# A nanobody against a Moorella thermoacetica plasmid stabilization protein

The site on this plasmid stabilization system protein from Moorella thermoacetica posed a problem of mixed chemistry. Its helices and strands set arginines, glutamates and a lysine among small and branched nonpolar side chains, so a binder had to cover greasy surface without leaving nearby charges stranded.

Target sequence: MNSDYKVVLSSQARKTLAKVDGNTRERLAGAIEGLRKYPPEGDIRALVGRPGQLRCRVGQWRIIFRQNRERCITEIGAILPRGEAYK

Starting nanobody: QVQLQESGGGLVQAGGSLRLSCAASERISSNYAIGWFRQAPGREREFLAQIRWKDGSTYYAESVKDRTTISRDNAKNTVYLEMNNLNADDTGIYFCAAQRYGKSTLEALYEYWGQGTQVTVSS

Predicted starting complex, target first:
């Protein structure tokens, strides 16, 4: 039975994946696969001050996402280097 | 910029086979994987198979692996999809798509898409 969530990438996330090197892209894509699960797999934290938004750490990168349980969608809002503010 | 074009769709009788082609507009780099997806009426697009250009390794969706083959012809810059024992549930639009670094089956990670070719399975 395939119960995995659908993944939707923001424009920023798509552009970042296009620009990173091959090893980094593979690690980020692997992490995104884990975010199709509910609850999501990976190094997950809630974003302070941003209800419903989560982050997944992948080396020097963070994947900012949320999950819509009603529609079974994982929305990737941003892929940012460590230390960069999410806005 | 890779452009992809599917061909080989059409009407097929139940129990029959399909063979689709995906021609690329330029030489495919070794760091790409080419995949096939399909979209049945009223359903979400689903992954069928992919082949990595670097080493020709293949991966198949569990639901179709027993009757599906993906292959390539480097000289013709073309990827093929063969599927046997078709039934009405195989009716839909078949797309080829390309991604760099070939690890994921997620639709969202495929960067370039063909226009699609219609396959209709009749009884």
């Amino acid at each position: 039975m395939n119960s995995d969530y659908k993944v939707v990438l923001s424009s920023q996330a798509r552009k970042t994946l296009a620009k990173v090197d091959g090893n980094t892209r593979e690690r980020l894509a692997g992490a995104i696969e884990g975010l199709r699960k509910y609850p999501p797999e990976g190094d997950i934290r809630a974003l302070v001050g941003r209800p419903g938004q989560l982050r997944c750490r992948v080396g020097q990168w963070r994947i900012i996402f949320r999950q819509n349980r009603e529609r079974c969608i994982t929305e990737i809002g941003a892929i940012l280097p460590r230390g960069e503010a999410y806005k | 910029q890779v452009q992809l074009q599917e061909s080989g769709g059409g009407l097929v009788q139940a129990g029959g086979s399909l063979r689709l082609s995906c021609a690329a507009s330029e030489r495919i780099s070794s760091n790409y994987a080419i995949g096939w997806f399909r979209q049945a009426p009223g359903r979400e697009r689903e992954f069928l198979a992919q082949i990595r250009w670097k080493d020709g390794s293949t991966y198949y969706a569990e639901s179709v692996k027993d009757r599906t083959t993906i292959s390539r012809d480097n000289a013709k810059n073309t990827v093929y999809l063969e599927m046997n024992n078709l039934n009405a549930d195989d009716t839909g639009i078949y797309f080829c798509a390309a991604q760099r670094y070939g690890k994921s089956t997620l639709e969202a990670l495929y960067e370039y898409w063909g226009q699609g070719t219609q396959v209709t399975v009749s009884s």

All structures and outcomes here were computed, and none was measured at the bench. Numbering runs sequentially along each chain and follows no antibody scheme.

The starting nanobody bound mainly through CDR3 in the model. Its R100, Y101 and K103 lay along the target's A18 to E26 stretch, S104 and L106 met the target's E33, and A108 and L109 touched nonpolar residues. Framework residue E44 formed a salt bridge with the target's K6. Each variant was made from the current lead, initially this design, and all substitutions refer to the nanobody.

## Y101->S/E111->I

The predicted affinity of the Y101->S/E111->I variant came out behind that of the starting design, which stayed the lead. In CDR3, Y101 had rested against the target's G22, R25 and E26, while E111 only grazed A18 and R25. The variant could not be placed reliably. Losing either the ring or the negative charge near R25 might have been responsible.

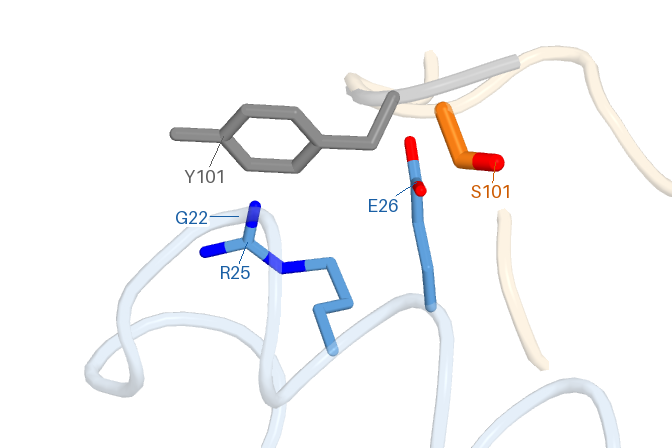
Y101->S beside the target's G22, R25 and E26, with the old side chain gray, the new one orange and target residues blue. These views use one predicted model apiece and draw its polar contacts as dashes; some don't hold up in repeat predictions, and the text doesn't count them.

## S104->T/L106->T

Under S104->T/L106->T, predicted affinity moved sharply upward, and this variant became the current lead. T104 kept the serine's hydrogen bond to the target's E33. L106 had leaned on the target's V7, E33 and R36, whereas T106 stayed against V7 and hydrogen-bonded to E33 through both backbone and side chain. Threonine offers a methyl and a hydroxyl, which plausibly suited this border between nonpolar and acidic surface, though neither substitution was tested alone.

The surrounding loop shifted too. T105 gained a backbone hydrogen bond to E33, Y101 left the target's G22 for L17 and A29, and R100 lost its hydrogen bonds to A18 and R25.

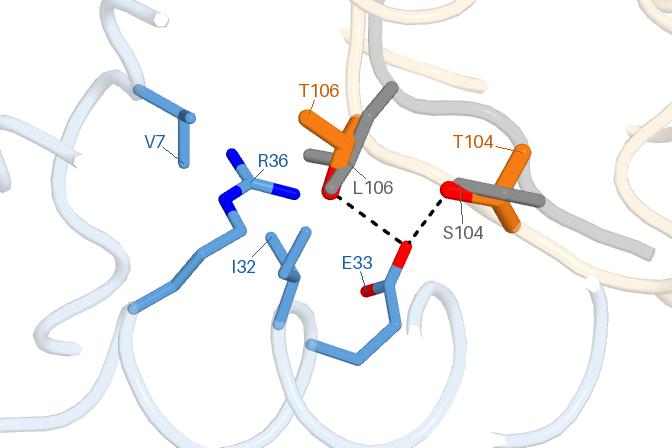
S104->T/L106->T with the target's V7, I32, E33 and R36.

## L109->F

The L109->F variant looked like a much worse binder than the current lead in the prediction. L109, in CDR3, had sat against the target's L9 and A29, and with phenylalanine no dependable complex emerged. The rigid ring may have been too bulky for that space.

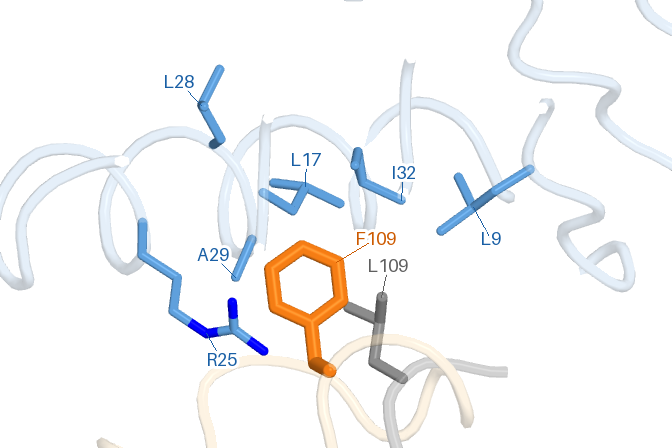
L109->F among the target's L9, L17, R25, L28, A29 and I32.

## Y101->R

Next to the current lead, the Y101->R variant was predicted to bind far worse. The tyrosine had covered the target's L17, R25 and A29. Arginine turned instead toward G22 and E26, hydrogen-bonding to N23 and forming a salt bridge with E26. Meanwhile the binder's R52 lost its own bridge to E26, and T104 its bond to E33. The new polar contacts apparently did not repay the loss of the ring's packing and these other bonds.

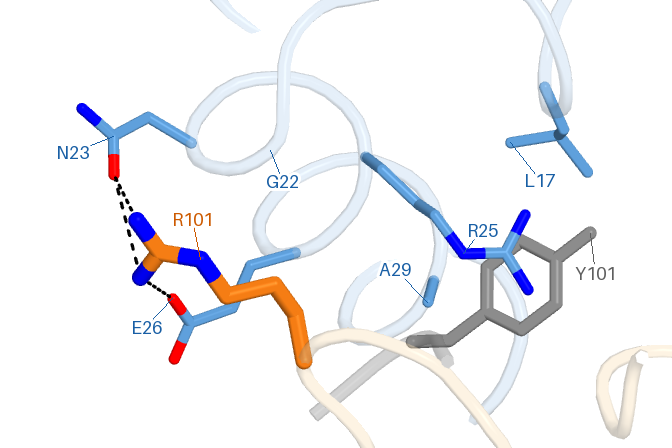
Y101->R with the target's L17, G22, N23, R25, E26 and A29.

## Y101->P/T105->S

With the current lead as the baseline, Y101->P/T105->S greatly lowered predicted affinity. T105 had hydrogen-bonded to the target's E33 and R36 through backbone and side chain, and the variant found no convincing binding position. Serine preserves the hydroxyl, whereas proline removes the ring and constrains the backbone, making proline the likelier, though unproven, cause.

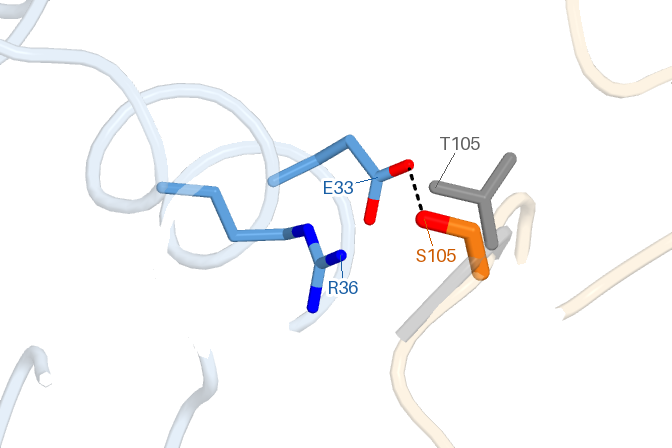
T105->S beside the target's E33 and R36.

## Y101->K

The computed affinity of the Y101->K variant came out far behind the current lead's. The ring's contacts with the target's L17, R25 and A29 gave way to an uncertain placement. Like arginine, lysine probably made a poor substitute on a largely nonpolar patch bordered by positive R25.

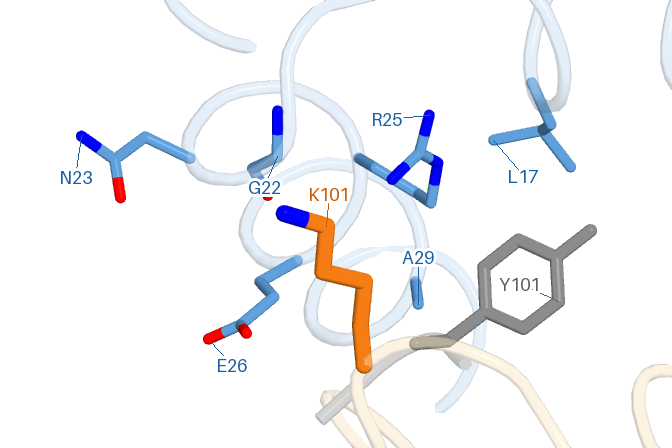
Y101->K laid onto the earlier design's pose, with the target's L17, G22, N23, R25, E26 and A29.

## R100->N

Under R100->N, predicted affinity moved upward, and the substitution joined the current lead. R100, in CDR3, had held its positive charge close to the target's R25. The shorter, neutral asparagine only brushed that residue, so the gain probably came from relieving repulsion.

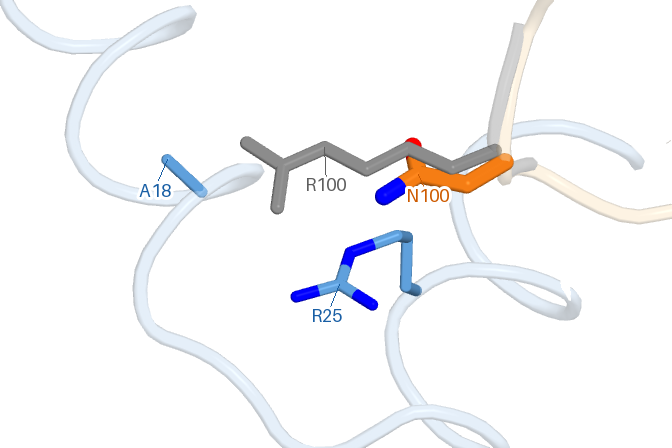
R100->N near the target's A18 and R25.

## G102->T/T105->S

The G102->T/T105->S variant looked like a worse binder than the current lead in the model. S105 retained threonine's hydrogen bonds to the target's E33 and R36. G102, also in CDR3, had scarcely reached the target's E26, while T102 hydrogen-bonded to it, and the binder's R52 lost its salt bridge there. Added bonds were thus no guarantee of improvement. Glycine's flexibility or the methyl of T105 may have mattered, but the pair could not separate them.

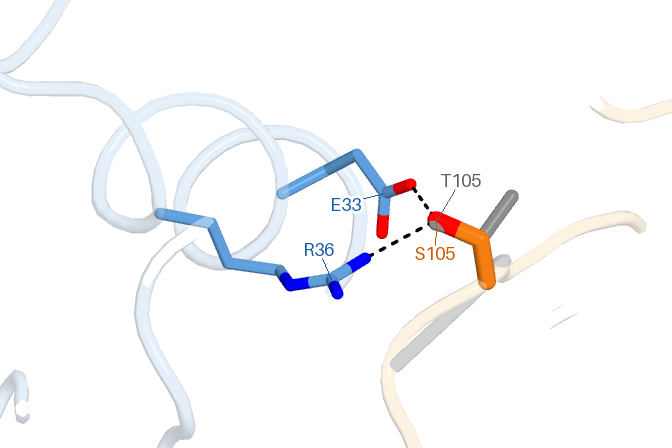
T105->S with the target's E33 and R36.

## R52->K

Next to the current lead, the R52->K variant was predicted to bind about equally well, and arginine was retained. R52, in CDR2, had formed a salt bridge with the target's E26, whereas lysine made no lasting target contact. That particular bridge therefore seemed dispensable, at least while a long, positive side chain remained.

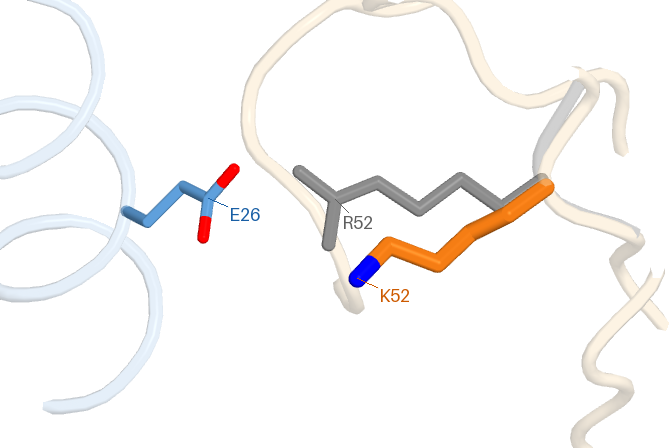
R52->K near the target's E26.

## L109->V

With the current lead as the baseline, L109->V steeply lowered predicted affinity. Leucine had been in contact with the target's A29, and the valine variant had no trustworthy pose. Valine is nonpolar too, but it is shorter and branches next to the backbone, so it may have failed to fill the same space.

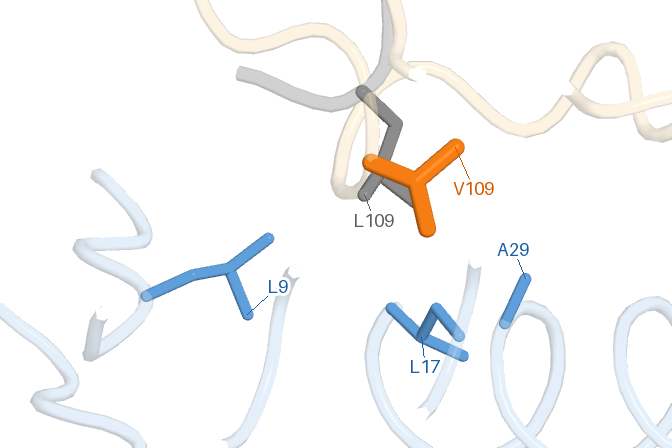
L109->V with the target's L9, L17 and A29.

## R52->V

The predicted affinity of the R52->V variant came out far behind the current lead's. The salt bridge to the target's E26 disappeared, and T105 lost its backbone hydrogen bond to the target's R36, although T104 and A108 gained nonpolar contacts. Lysine had also lacked the bridge, so the loss more likely reflected the missing positive charge or a change in how CDR3 was supported.

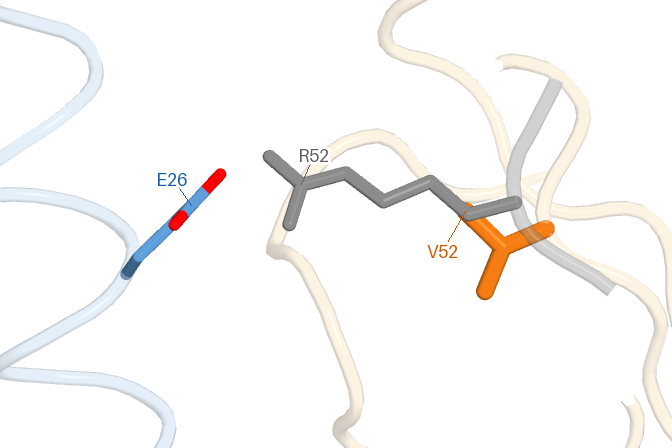
R52->V near the target's E26.

## N100->E/A108->D

Under N100->E/A108->D, modelled affinity moved steeply downward. N100 had lightly touched the target's R25, and A108, in CDR3, had made a backbone hydrogen bond to R14. Acids might seem natural partners for these arginines, yet no credible complex formed. Aspartate may have been costly to bury near the target's V7 and L9, although the glutamate could also have contributed.

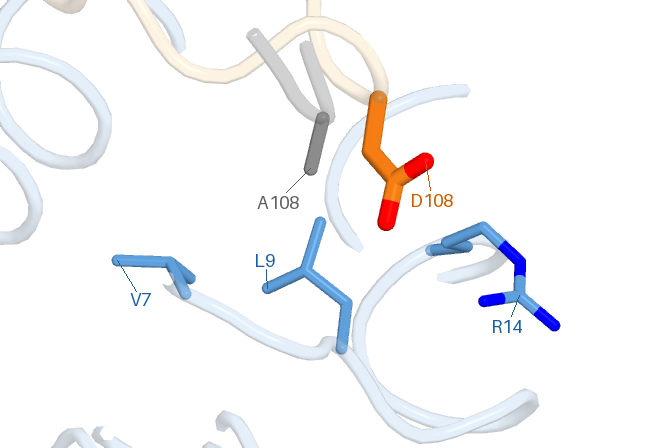
A108->D beside the target's V7, L9 and R14.

## L109->I

The L109->I variant looked like a far worse binder than the current lead in the prediction. Isoleucine gave up leucine's contact with the target's A29 and only skimmed L9 and I32. The binder's Y101 also came off A29, while A108 settled against V7 and L9. Since the two side chains are isomers, shape appeared to matter beyond size and hydrophobicity.

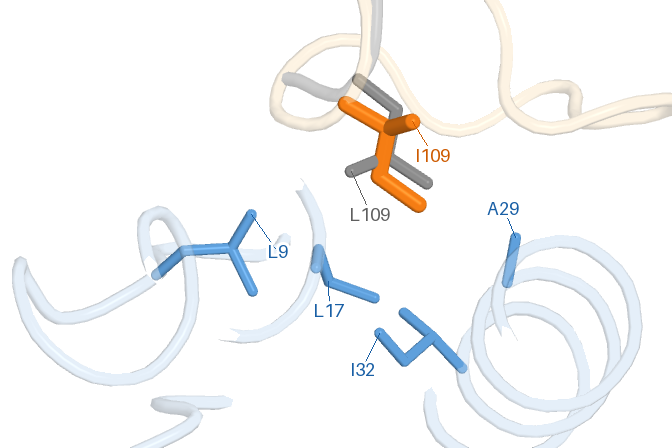
L109->I among the target's L9, L17, A29 and I32.

## L109->D

Next to the current lead, the L109->D variant was expected to bind much worse. Leucine's contact with the target's A29 was replaced by no well-defined interface. Aspartate lacks leucine's shape and would presumably have put a charge into nonpolar surroundings.

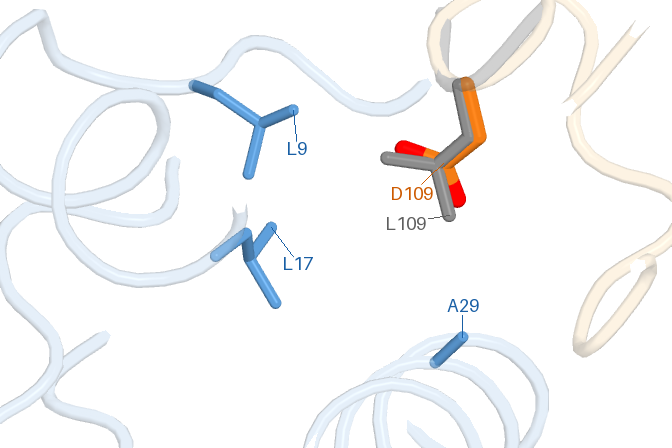
L109->D laid onto the earlier design's pose, with the target's L9, L17 and A29.

## Y101->F

With the current lead as the baseline, Y101->F raised predicted affinity, and it was carried forward. Phenylalanine covered the target's L17, R25 and A29 just as tyrosine had, and T106 gained contact with the target's R36. The tyrosine hydroxyl had shown no hydrogen bond to the target, so removing it may have spared the cost of stripping away its water while preserving the ring.

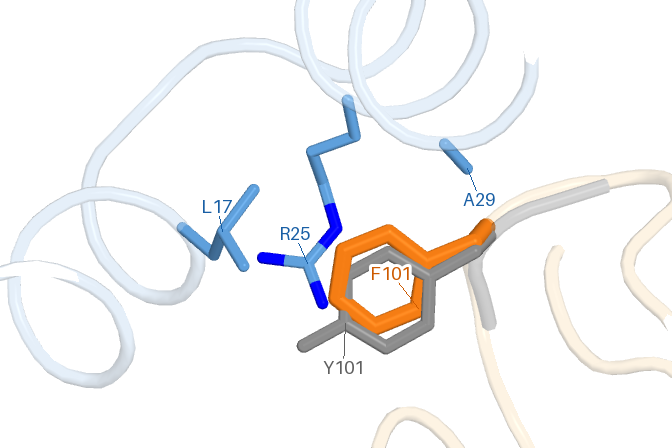
Y101->F against the target's L17, R25 and A29.

## G102->L/T105->H

The computed affinity of the G102->L/T105->H variant came out far behind the current lead's. G102 had been at the fringe of the target's E26, while T105 nestled against E33 and hydrogen-bonded to both E33 and R36. The variant could not be positioned with confidence. Either larger side chain could have crowded the loop, and histidine also removed a bonded hydroxyl.

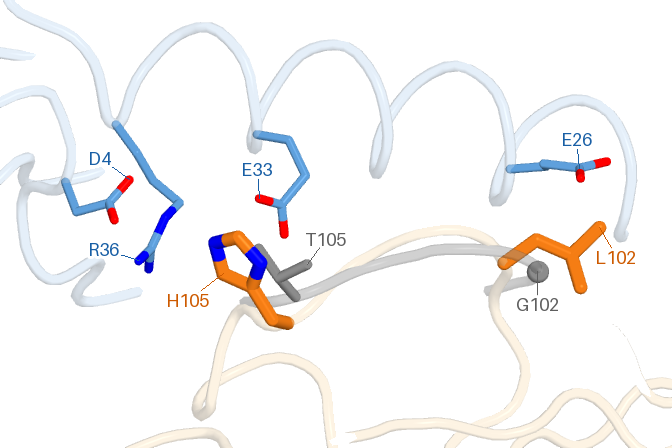
G102->L/T105->H with the target's D4, E26, E33 and R36.

## R52->Y

Under R52->Y, predicted affinity moved far downward. Tyrosine made only glancing contact with the target's E26 in place of the salt bridge. The binder's R45 gained a backbone hydrogen bond to the target's K6 and T104 gained packing, but T105 again lost its backbone bond to R36. As with valine, an uncharged replacement seemed to disturb CDR3.

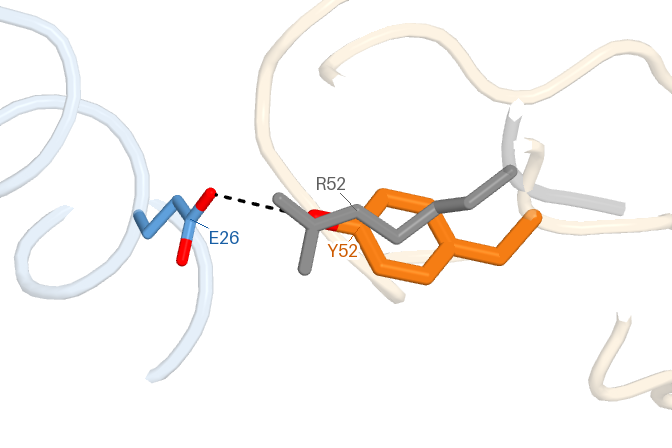
R52->Y near the target's E26.

## L109->V

Made on the lead that now carried F101, the L109->V variant again looked like a much worse binder in the prediction. Leucine had still rested on the target's A29, and valine again yielded no reliable pose. The neighbouring substitution evidently had not eased the preference for leucine.

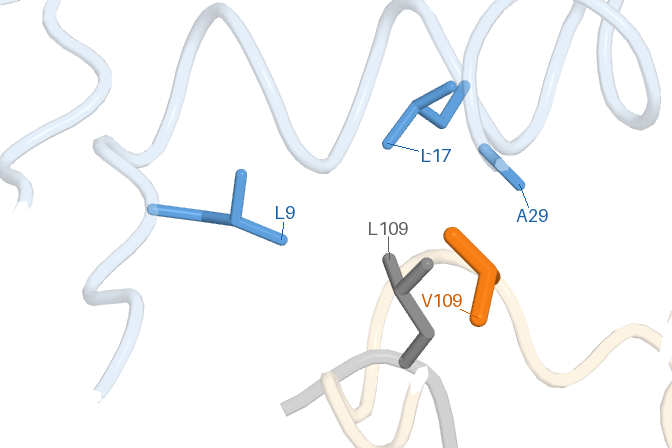
L109->V with the target's L9, L17 and A29.

## The best design and what the predictions favor

The best design carried R100->N/Y101->F/S104->T/L106->T. It had a confidently modelled interface and was predicted to bind far better than the starting nanobody.

Final nanobody: QVQLQESGGGLVQAGGSLRLSCAASERISSNYAIGWFRQAPGREREFLAQIRWKDGSTYYAESVKDRTTISRDNAKNTVYLEMNNLNADDTGIYFCAAQNFGKTTTEALYEYWGQGTQVTVSS

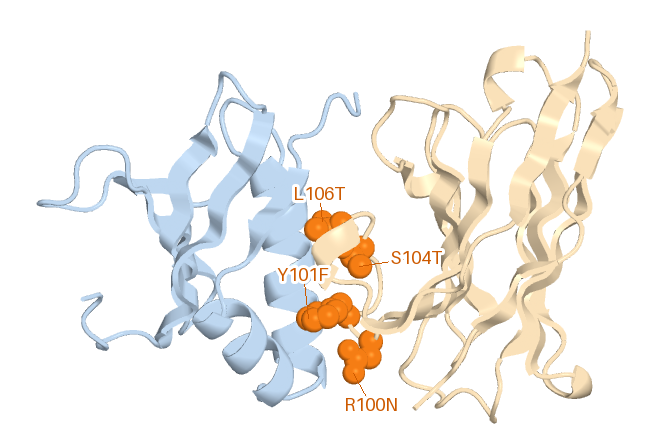
The final complex, with the target pale blue, the binder pale orange and side chains that differ from the start as orange spheres.

The predictions favored a fitted nonpolar core, with the binder's F101 over the target's L17, R25 and A29, and L109 against A29. Position 101 did best with a plain aromatic ring and poorly with a positive charge. Position 109 needed leucine, as even its closest relatives fared badly.

Beside that core, the target's E33 and R36 were best served by small hydroxyl-bearing residues, the binder's T104, T105 and T106, with T106 also covering the target's V7. Neutral asparagine suited position 100, where it hydrogen-bonded to the target's R25 in the final model. Position 52, facing the target's E26, favored arginine or lysine over valine or tyrosine. The binder's E44 kept its salt bridge with the target's K6 but was never varied.

Evidence from paired substitutions was less certain, but it favored keeping G102 and A108 small, and avoiding bulk at 105 or acids at both 100 and 108. Overall, the predictions argued against placing positive charge beside the target's R25, and against trading well-fitted packing for extra polar contacts.